Substitutions in a minibinder against a Streptococcus criceti TetR protein

The target was the transcriptional regulator TetR C-terminal Firmicutes type domain-containing protein from Streptococcus criceti.

Target sequence: MEEACRPVAKDLSHITPAENRLFLNNILHAVDHNRFIIHQLLTSQPASFSAAFHQMIVTTNLEGSHEHGLTIDPASIHIFSGAIVSFVNYWLLDTNLSLEKAQEKLFATIGNLRLT

Starting binder: LAFFLSFIKKNAKKIENSKYGKEVLKAYKKFEKELEENPDDAEEVVDEFLEALEKILNEVDDDDDDDELKDRIIEIIVGALFFQAFAVPPAKNQ

This is the structural model for those sequences.
């Protein structure tokens, strides 16, 4: 269990675009797998879901950085998180993009953001 | 991975004495047991947990507009989503 669950972004002293790609791909894969629930939450409880989603991204990256002695720039991680949440909202409510196209678009937009 | 499970458990315990918090804790305990018994089926085990949480959230919405309780359940749902995102190897995008 624990060996299969190592997030790429948490194992590095410096977060590269390739590692951002993996993090983003994993997140969007889970969103795509759970489209029904997430779409429902985005329509019925948009503020609460968005806040929880945003905070989980921030917390996940801060927790991982502490474990490996990394320092995440607070402004960068909040911008990164906000962009992901906004994209998921757009993707599921306003588009019919496949998972692969969504992953490509998100990475092209924010994949090179430096978090350290 | 232990972080997400700890997060889920902590949030379930915050509401354990509420009307619907006991149902959430029961669903969490079933989820925890099924993960231990079915380690190779983690994605499906999370699917069942999320389905139970969605049902409970809808019951809260029907009964009363308790925003704080709804917020806690939604936080647990997000925790489960992230657990699924990083517990299940991404076969498609490797």
């Amino acid at each position: 269990m624990e060996e299969a669950c190592r997030p790429v972004a948490k194992d590095l002293s410096h977060i590269t675009p390739a590692e951002n790609r993996l993090f983003l791909n994993n997140i969007l894969h889970a969103v795509d797998h759970n489209r029904f629930i997430i779409h429902q939450l985005l329509t019925s409880q948009p503020a609460s879901f968005s806040a929880a989603f945003h905070q989980m991204i921030v917390t996940t990256n801060l927790e991982g950085s502490h474990e490996h002695g990394l320092t995440i720039d607070p402004a960068s991680i909040h911008i990164f998180s906000g962009a992901i949440v906004s994209f998921v909202n757009y993707w599921l409510l306003d588009t019919n993009l496949s998972l692969e196209k969504a992953q490509e678009k998100l990475f092209a937009t924010i994949g090179n953001l430096r978090l350290t | 991975l232990a972080f997400f499970l700890s997060f889920i458990k902590k949030n379930a315990k915050k509401i354990e004495n509420s009307k619907y918090g006991k149902e959430v804790l029961k669903a969490y305990k079933k989820f925890e047991k099924e993960l231990e018994e079915n380690p190779d089926d983690a994605e499906e085990v999370v699917d069942e947990f999320l389905e139970a949480l969605e049902k409970i959230l809808n019951e809260v919405d029907d009964d009363d507009d308790d925003d704080e309780l709804k917020d806690r359940i939604i936080e647990i749902i997000v925790g489960a989503l992230f657990f699924q995102a990083f517990a299940v190897p991404p076969a498609k995008n490797q």

All structures and effects on binding described here were computed, and none was tested experimentally.

Candidate 1. E54D/I74T shortened the binder's Glu54, which lay against target Ile37, and Ile74, which touched target Leu41, Gln45, Ser48 and Phe49. The variant was predicted to perform on par with the starting design, which remained the current lead. Asp54 kept its contact and hydrogen-bonded to target Gln40, while Thr74 lost target Gln45, so gains and losses may have cancelled.

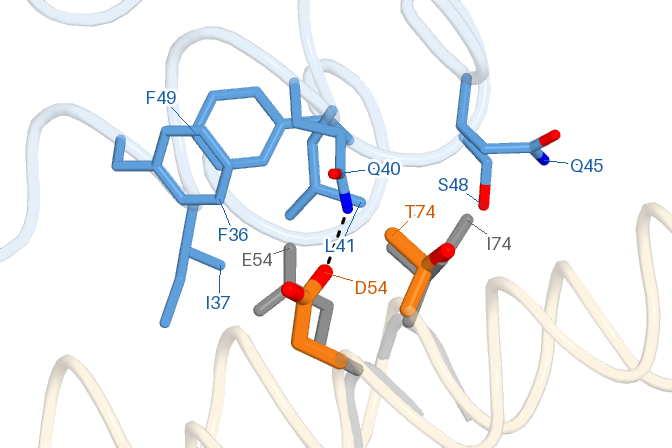
E54D and I74T near target Ile37, Gln40, Leu41 and Phe49, with old side chains gray, new ones orange and target residues blue. These views use one predicted model apiece and draw its polar contacts as dashes; the text goes by what most predictions agree on, which may be fewer bonds.

Candidate 2. F3M/E54Y replaced the binder's Phe3, resting on target Thr59 and Glu63 from helix 1, and Glu54, meeting target Ile37 from helix 3. In the models, the variant performed better against the target and became the current lead. Met3 touched target Cys5 instead, and Tyr54 spanned target Ile37 and Gln40. The broad ring plausibly covered that surface better than glutamate, although neither substitution was tried alone.

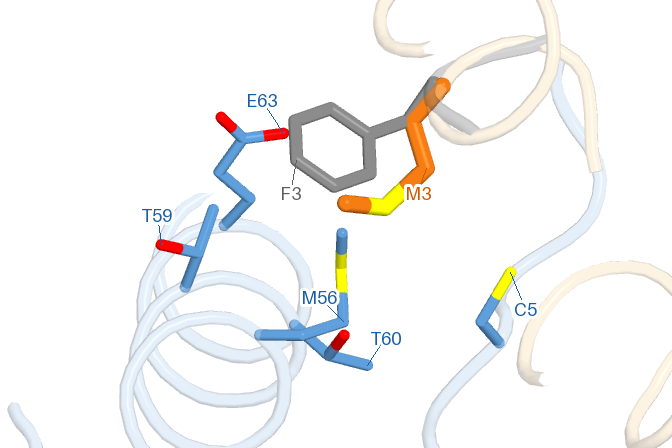
F3M with target Cys5, Met56, Thr59, Thr60 and Glu63.

Candidate 3. A2S/P90K altered binder loops, where Ala2 had no lasting target contact and Pro90 grazed target Asn26. Predicted affinity improved, and both substitutions were carried forward. Neither new residue engaged the target consistently, so the contacts did not explain the gain.

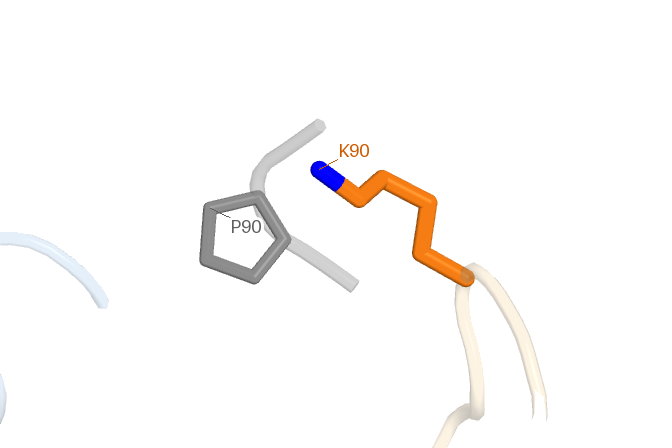
P90K, with the old binder laid onto the new pose and no target residue close enough to draw.

Candidate 4. M3N/F7Y changed the binder's Met3, by then lying against target Thr59, Thr60 and Glu63, and Phe7, against target Met56. The variant was predicted to match the current lead and was not kept. Asn3 only brushed target Glu63 and Glu67, while Tyr7 preserved the Met56 contact. Close packing at binder position 3 therefore seemed dispensable.

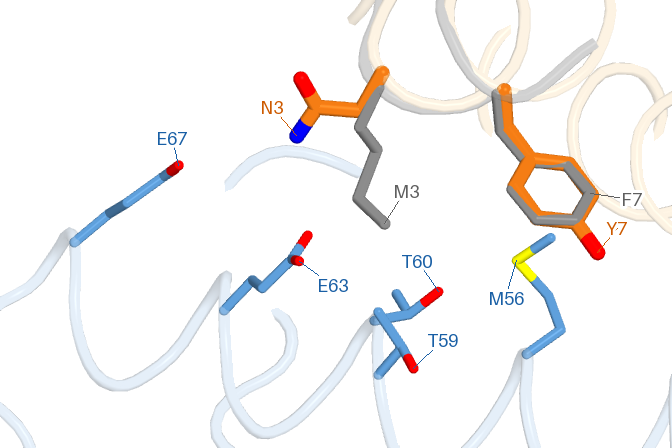
M3N and F7Y with target Met56, Thr59, Thr60, Glu63 and Glu67.

Candidate 5. E75D/L81H affected binder helix 4, where Glu75 skimmed target Ala52 and Leu81 nestled among target Ala30, Asn34, Ile38 and Phe53. In the models, the variant performed worse than the current lead and was dropped. His81 hydrogen-bonded to target Asn34 but lost Ala30 and Phe53, while Asp75 still skimmed Ala52. A polar ring probably suited this largely hydrophobic patch less well than leucine.

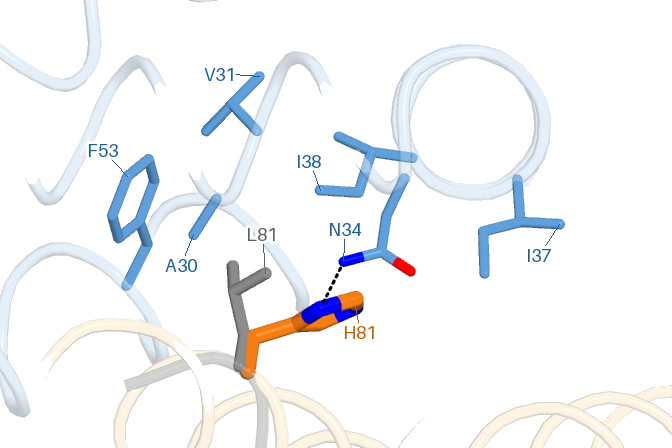
L81H among target Ala30, Asn34, Ile38 and Phe53.

Candidate 6. L81H/F86H replaced the same leucine along with binder Phe86, which leaned on target Phe23, Asn26 and Ile27. Predicted affinity worsened sharply, and the current lead stood. His81 again lost target Ala30 and Phe53, His86 merely grazed target Asn26, and binder Asp47 lost its hydrogen bond to target His33. Disrupting another hydrophobic patch likely deepened the loss.

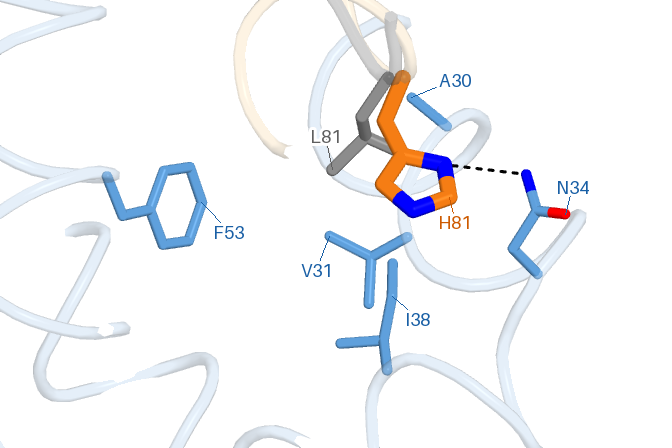
L81H with target Ala30, Val31, Asn34, Ile38 and Phe53.

Candidate 7. K29E/D62E changed residues in binder helices 2 and 3 that made no regular contact with the target. The variant was predicted to perform on par with the current lead and was set aside. Both glutamates also stayed off the interface, which probably explained why even a charge reversal mattered little.

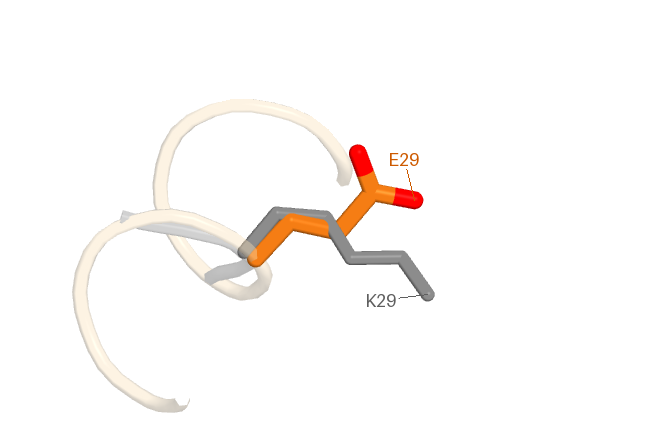
K29E, with no target residue near enough to show.

Candidate 8. K70D/I74Y replaced the binder's Lys70, which brushed target Gln45, and Ile74, then seated against target Gln45, Ser48 and Phe49. The modelled variant performed worse than the current lead and was discarded. Tyr74 kept the same partners, but Asp70 had no stable contact and binder Leu81 lost target Phe53. Either the bulkier ring or the reversed charge could have been responsible.

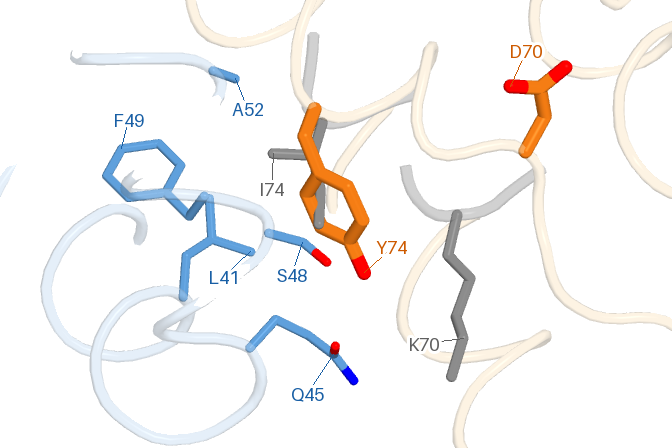
K70D and I74Y near target Gln45, Ser48 and Phe49.

Candidate 9. D47E/V78K changed the binder's Asp47, hydrogen-bonded to target His33, and Val78, tucked among target Phe49, Ala52, Phe53 and Met56. Predicted affinity fell far below that of the current lead, which was retained. Glu47 preserved the hydrogen bond, whereas Lys78 lost the target phenylalanines. The likelier cause was the lysine, since burying a charge among hydrophobic groups strips away its water without compensation.

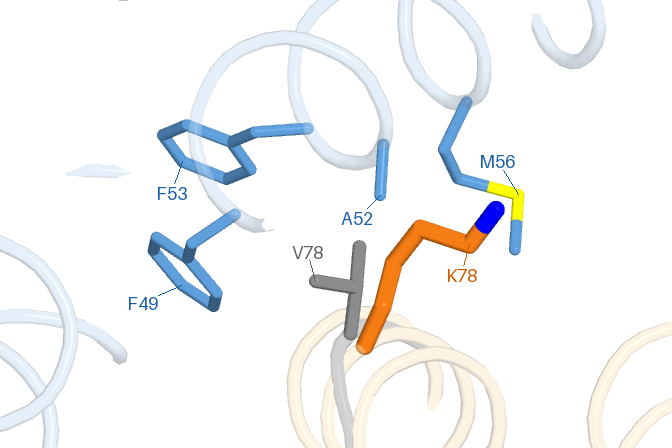
V78K with target Phe49, Ala52, Phe53 and Met56.

Candidate 10. L50R/G79H/F82H/F86Y altered binder helices 3 and 4. Leu50 had grazed target Asn34 and Ile37, and Gly79 target Met56. Phe82 had pressed against target Ile27, Phe53, Met56 and Ile57, and Phe86 against target Phe23, Asn26 and Ile27. The variant was predicted to perform far worse than the current lead and was dropped. Arg50 hydrogen-bonded to target Asn34 and His79 met target Met56, but His82 touched only target Met56 and Thr60, while Tyr86 shifted to target Cys5 and Pro7. These contacts apparently could not replace the lost aromatic packing.

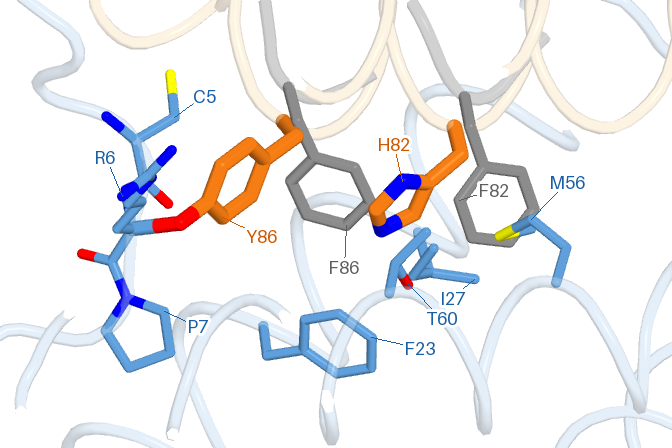
F82H and F86Y with target Cys5, Pro7, Phe23, Ile27, Met56 and Thr60.

Candidate 11. F4Y/E51T/I77Y/A87V changed the binder's Phe4, on target Met56; Glu51, skimming target Ile37; Ile77, on target Leu41; and Ala87, without a regular partner. In the models, the variant performed better and became the current lead. Tyr4 kept target Met56 and added packing and a hydrogen bond with Thr60, while Tyr77 spread across target Ile37, Leu41 and Phe49. Thr51 and Val87 gained no contacts, making the tyrosines plausible contributors, though neither was isolated.

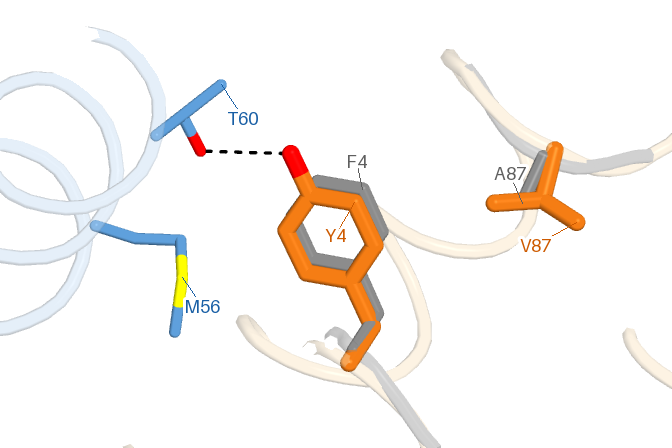
F4Y and A87V, with target Met56 and Thr60.

Candidate 12. L53A/E75K replaced the binder's Leu53, which lay off the interface, and Glu75, lightly touching target Ala52. Predicted affinity was maintained, leaving the current lead unchanged. Ala53 stayed clear and Lys75 only brushed target Ala52 and Gln55, suggesting little preference for charge at this edge.

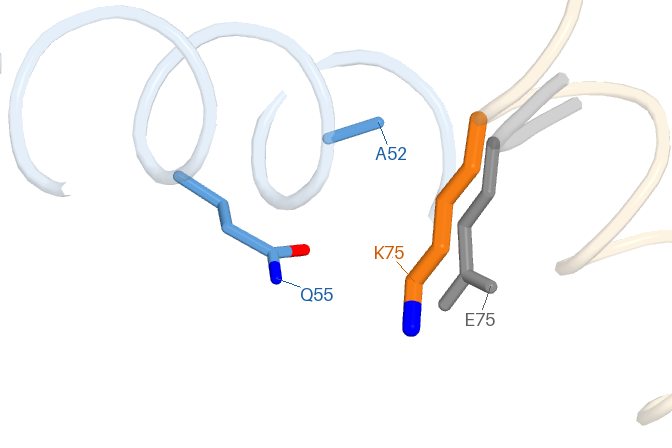
E75K beside target Ala52 and Gln55.

Candidate 13. L35V/K92E changed binder residues in helix 2 and a loop, neither in sustained contact with the target. The variant was predicted to match the current lead and was not adopted. The replacements likewise found no partners, consistent with the neutral result.

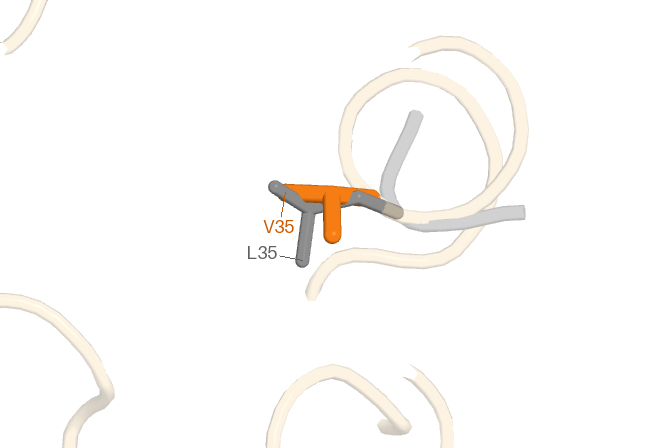
L35V, with no target residue within drawing distance.

Candidate 14. N17D/D62E/D64E/K90E altered three binder positions off the interface plus Lys90, which in the current lead hydrogen-bonded to target Asn26 and rested on His29. The modelled variant performed about as well and was not kept. Glu90 gave up those contacts and only grazed target Glu3 and Ala4, so the loop's interactions appeared optional.

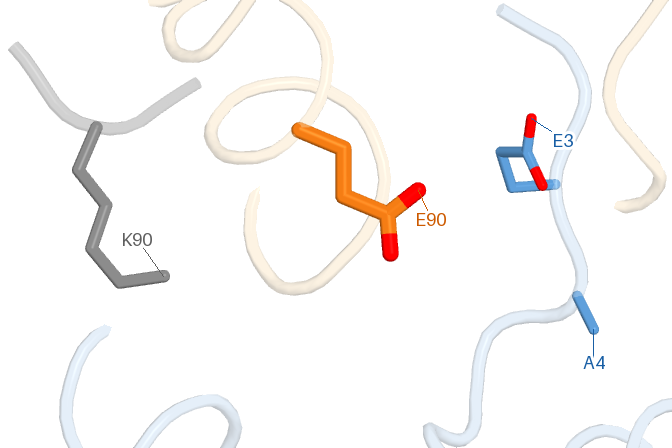
K90E near target Glu3 and Ala4, with the old binder laid onto the new pose.

Candidate 15. D47K/V78R replaced the binder's Asp47, partner of target His33, and Val78, in the hydrophobic patch around target Phe49 and Phe53. Predicted affinity worsened greatly, and the current lead stayed. The variant could not be placed reliably on the target, leaving its contacts unknown. A long, charged residue at binder position 78 was again a plausible cause, though the reversal at 47 may have contributed.

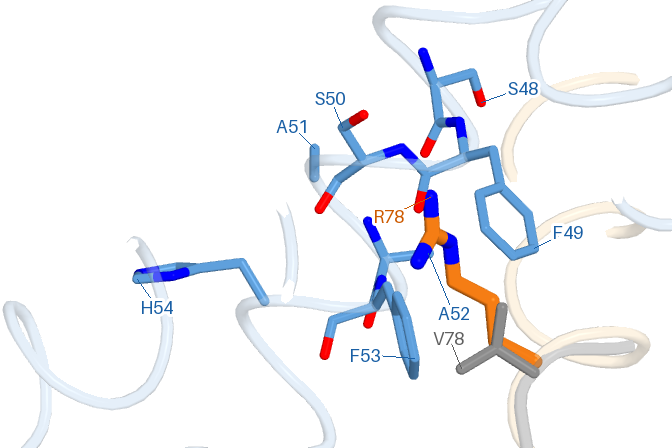
V78R near target Phe49, Ala52 and Phe53, with the variant laid onto the earlier design's pose.

Candidate 16. E43K/E75N changed the binder's Glu43, against target His33, and Glu75, at the fringe of target Ala52. The variant was predicted to perform on par with the current lead and was set aside. Lys43 only brushed the histidine and Asn75 remained marginal, suggesting that neither glutamate was essential.

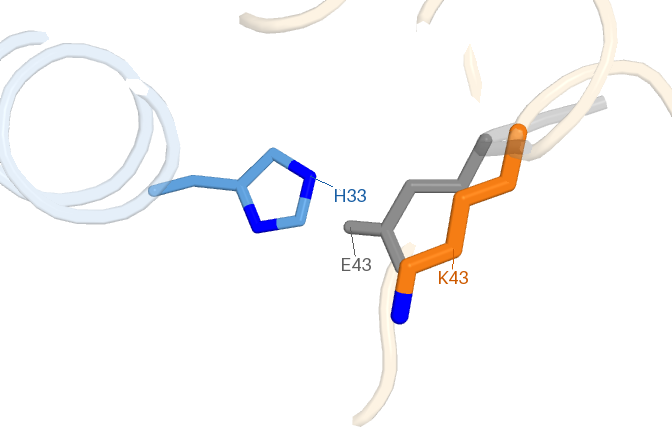
E43K beside target His33.

Candidate 17. F7Y/E75R replaced the binder's Phe7, on target Met56, and Glu75, skimming target Ala52. In the models, the variant performed much like the current lead and did not replace it. Both new residues kept those partners, so the added hydroxyl and reversed charge seemed to be tolerated.

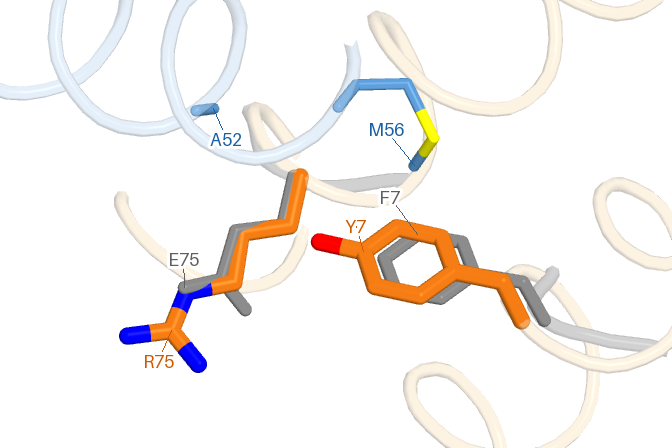
F7Y and E75R with target Ala52 and Met56.

The best design overall was candidate 11, carrying A2S/F3M/F4Y/E51T/E54Y/I77Y/A87V/P90K. It was predicted to perform far better than the starting binder.

Final sequence: LSMYLSFIKKNAKKIENSKYGKEVLKAYKKFEKELEENPDDAEEVVDEFLTALYKILNEVDDDDDDDELKDRIIEIYVGALFFQAFVVPKAKNQ

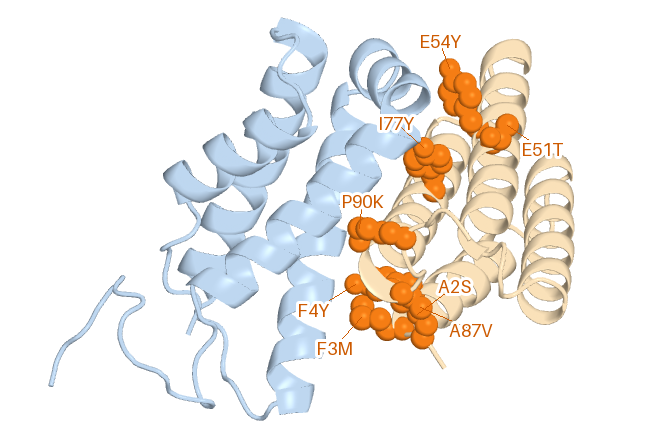
The whole final complex, with the target pale blue, the binder pale orange and side chains that differ from the start as orange spheres.

The predictions favored a hydrophobic face on binder helix 4: compact Val78 against target Phe49 and Phe53, aliphatic Leu81 against target Ala30 and Ile38, and aromatic Phe82 and Phe86 around target Ile27. Binder Ile74 extended this face, while polar Asp47, Asp71 and Gln84 hydrogen-bonded to target His33, Ser48 and Asn34, respectively. Around that core, the favored designs carried tyrosines at binder positions 4, 54 and 77, which broadened the packing and, at position 4, added a hydrogen bond to target Thr60. Each arrived with other substitutions, so its own share remained uncertain.

Binder positions 3, 43, 75 and 90 appeared permissive, whereas tyrosine at 74 combined with aspartate at 70 was disfavored. Above all, the predictions favored keeping the core nonpolar: every candidate with a positive charge at binder position 78, or a histidine at 81, 82 or 86, fared worse, even when it gained a hydrogen bond.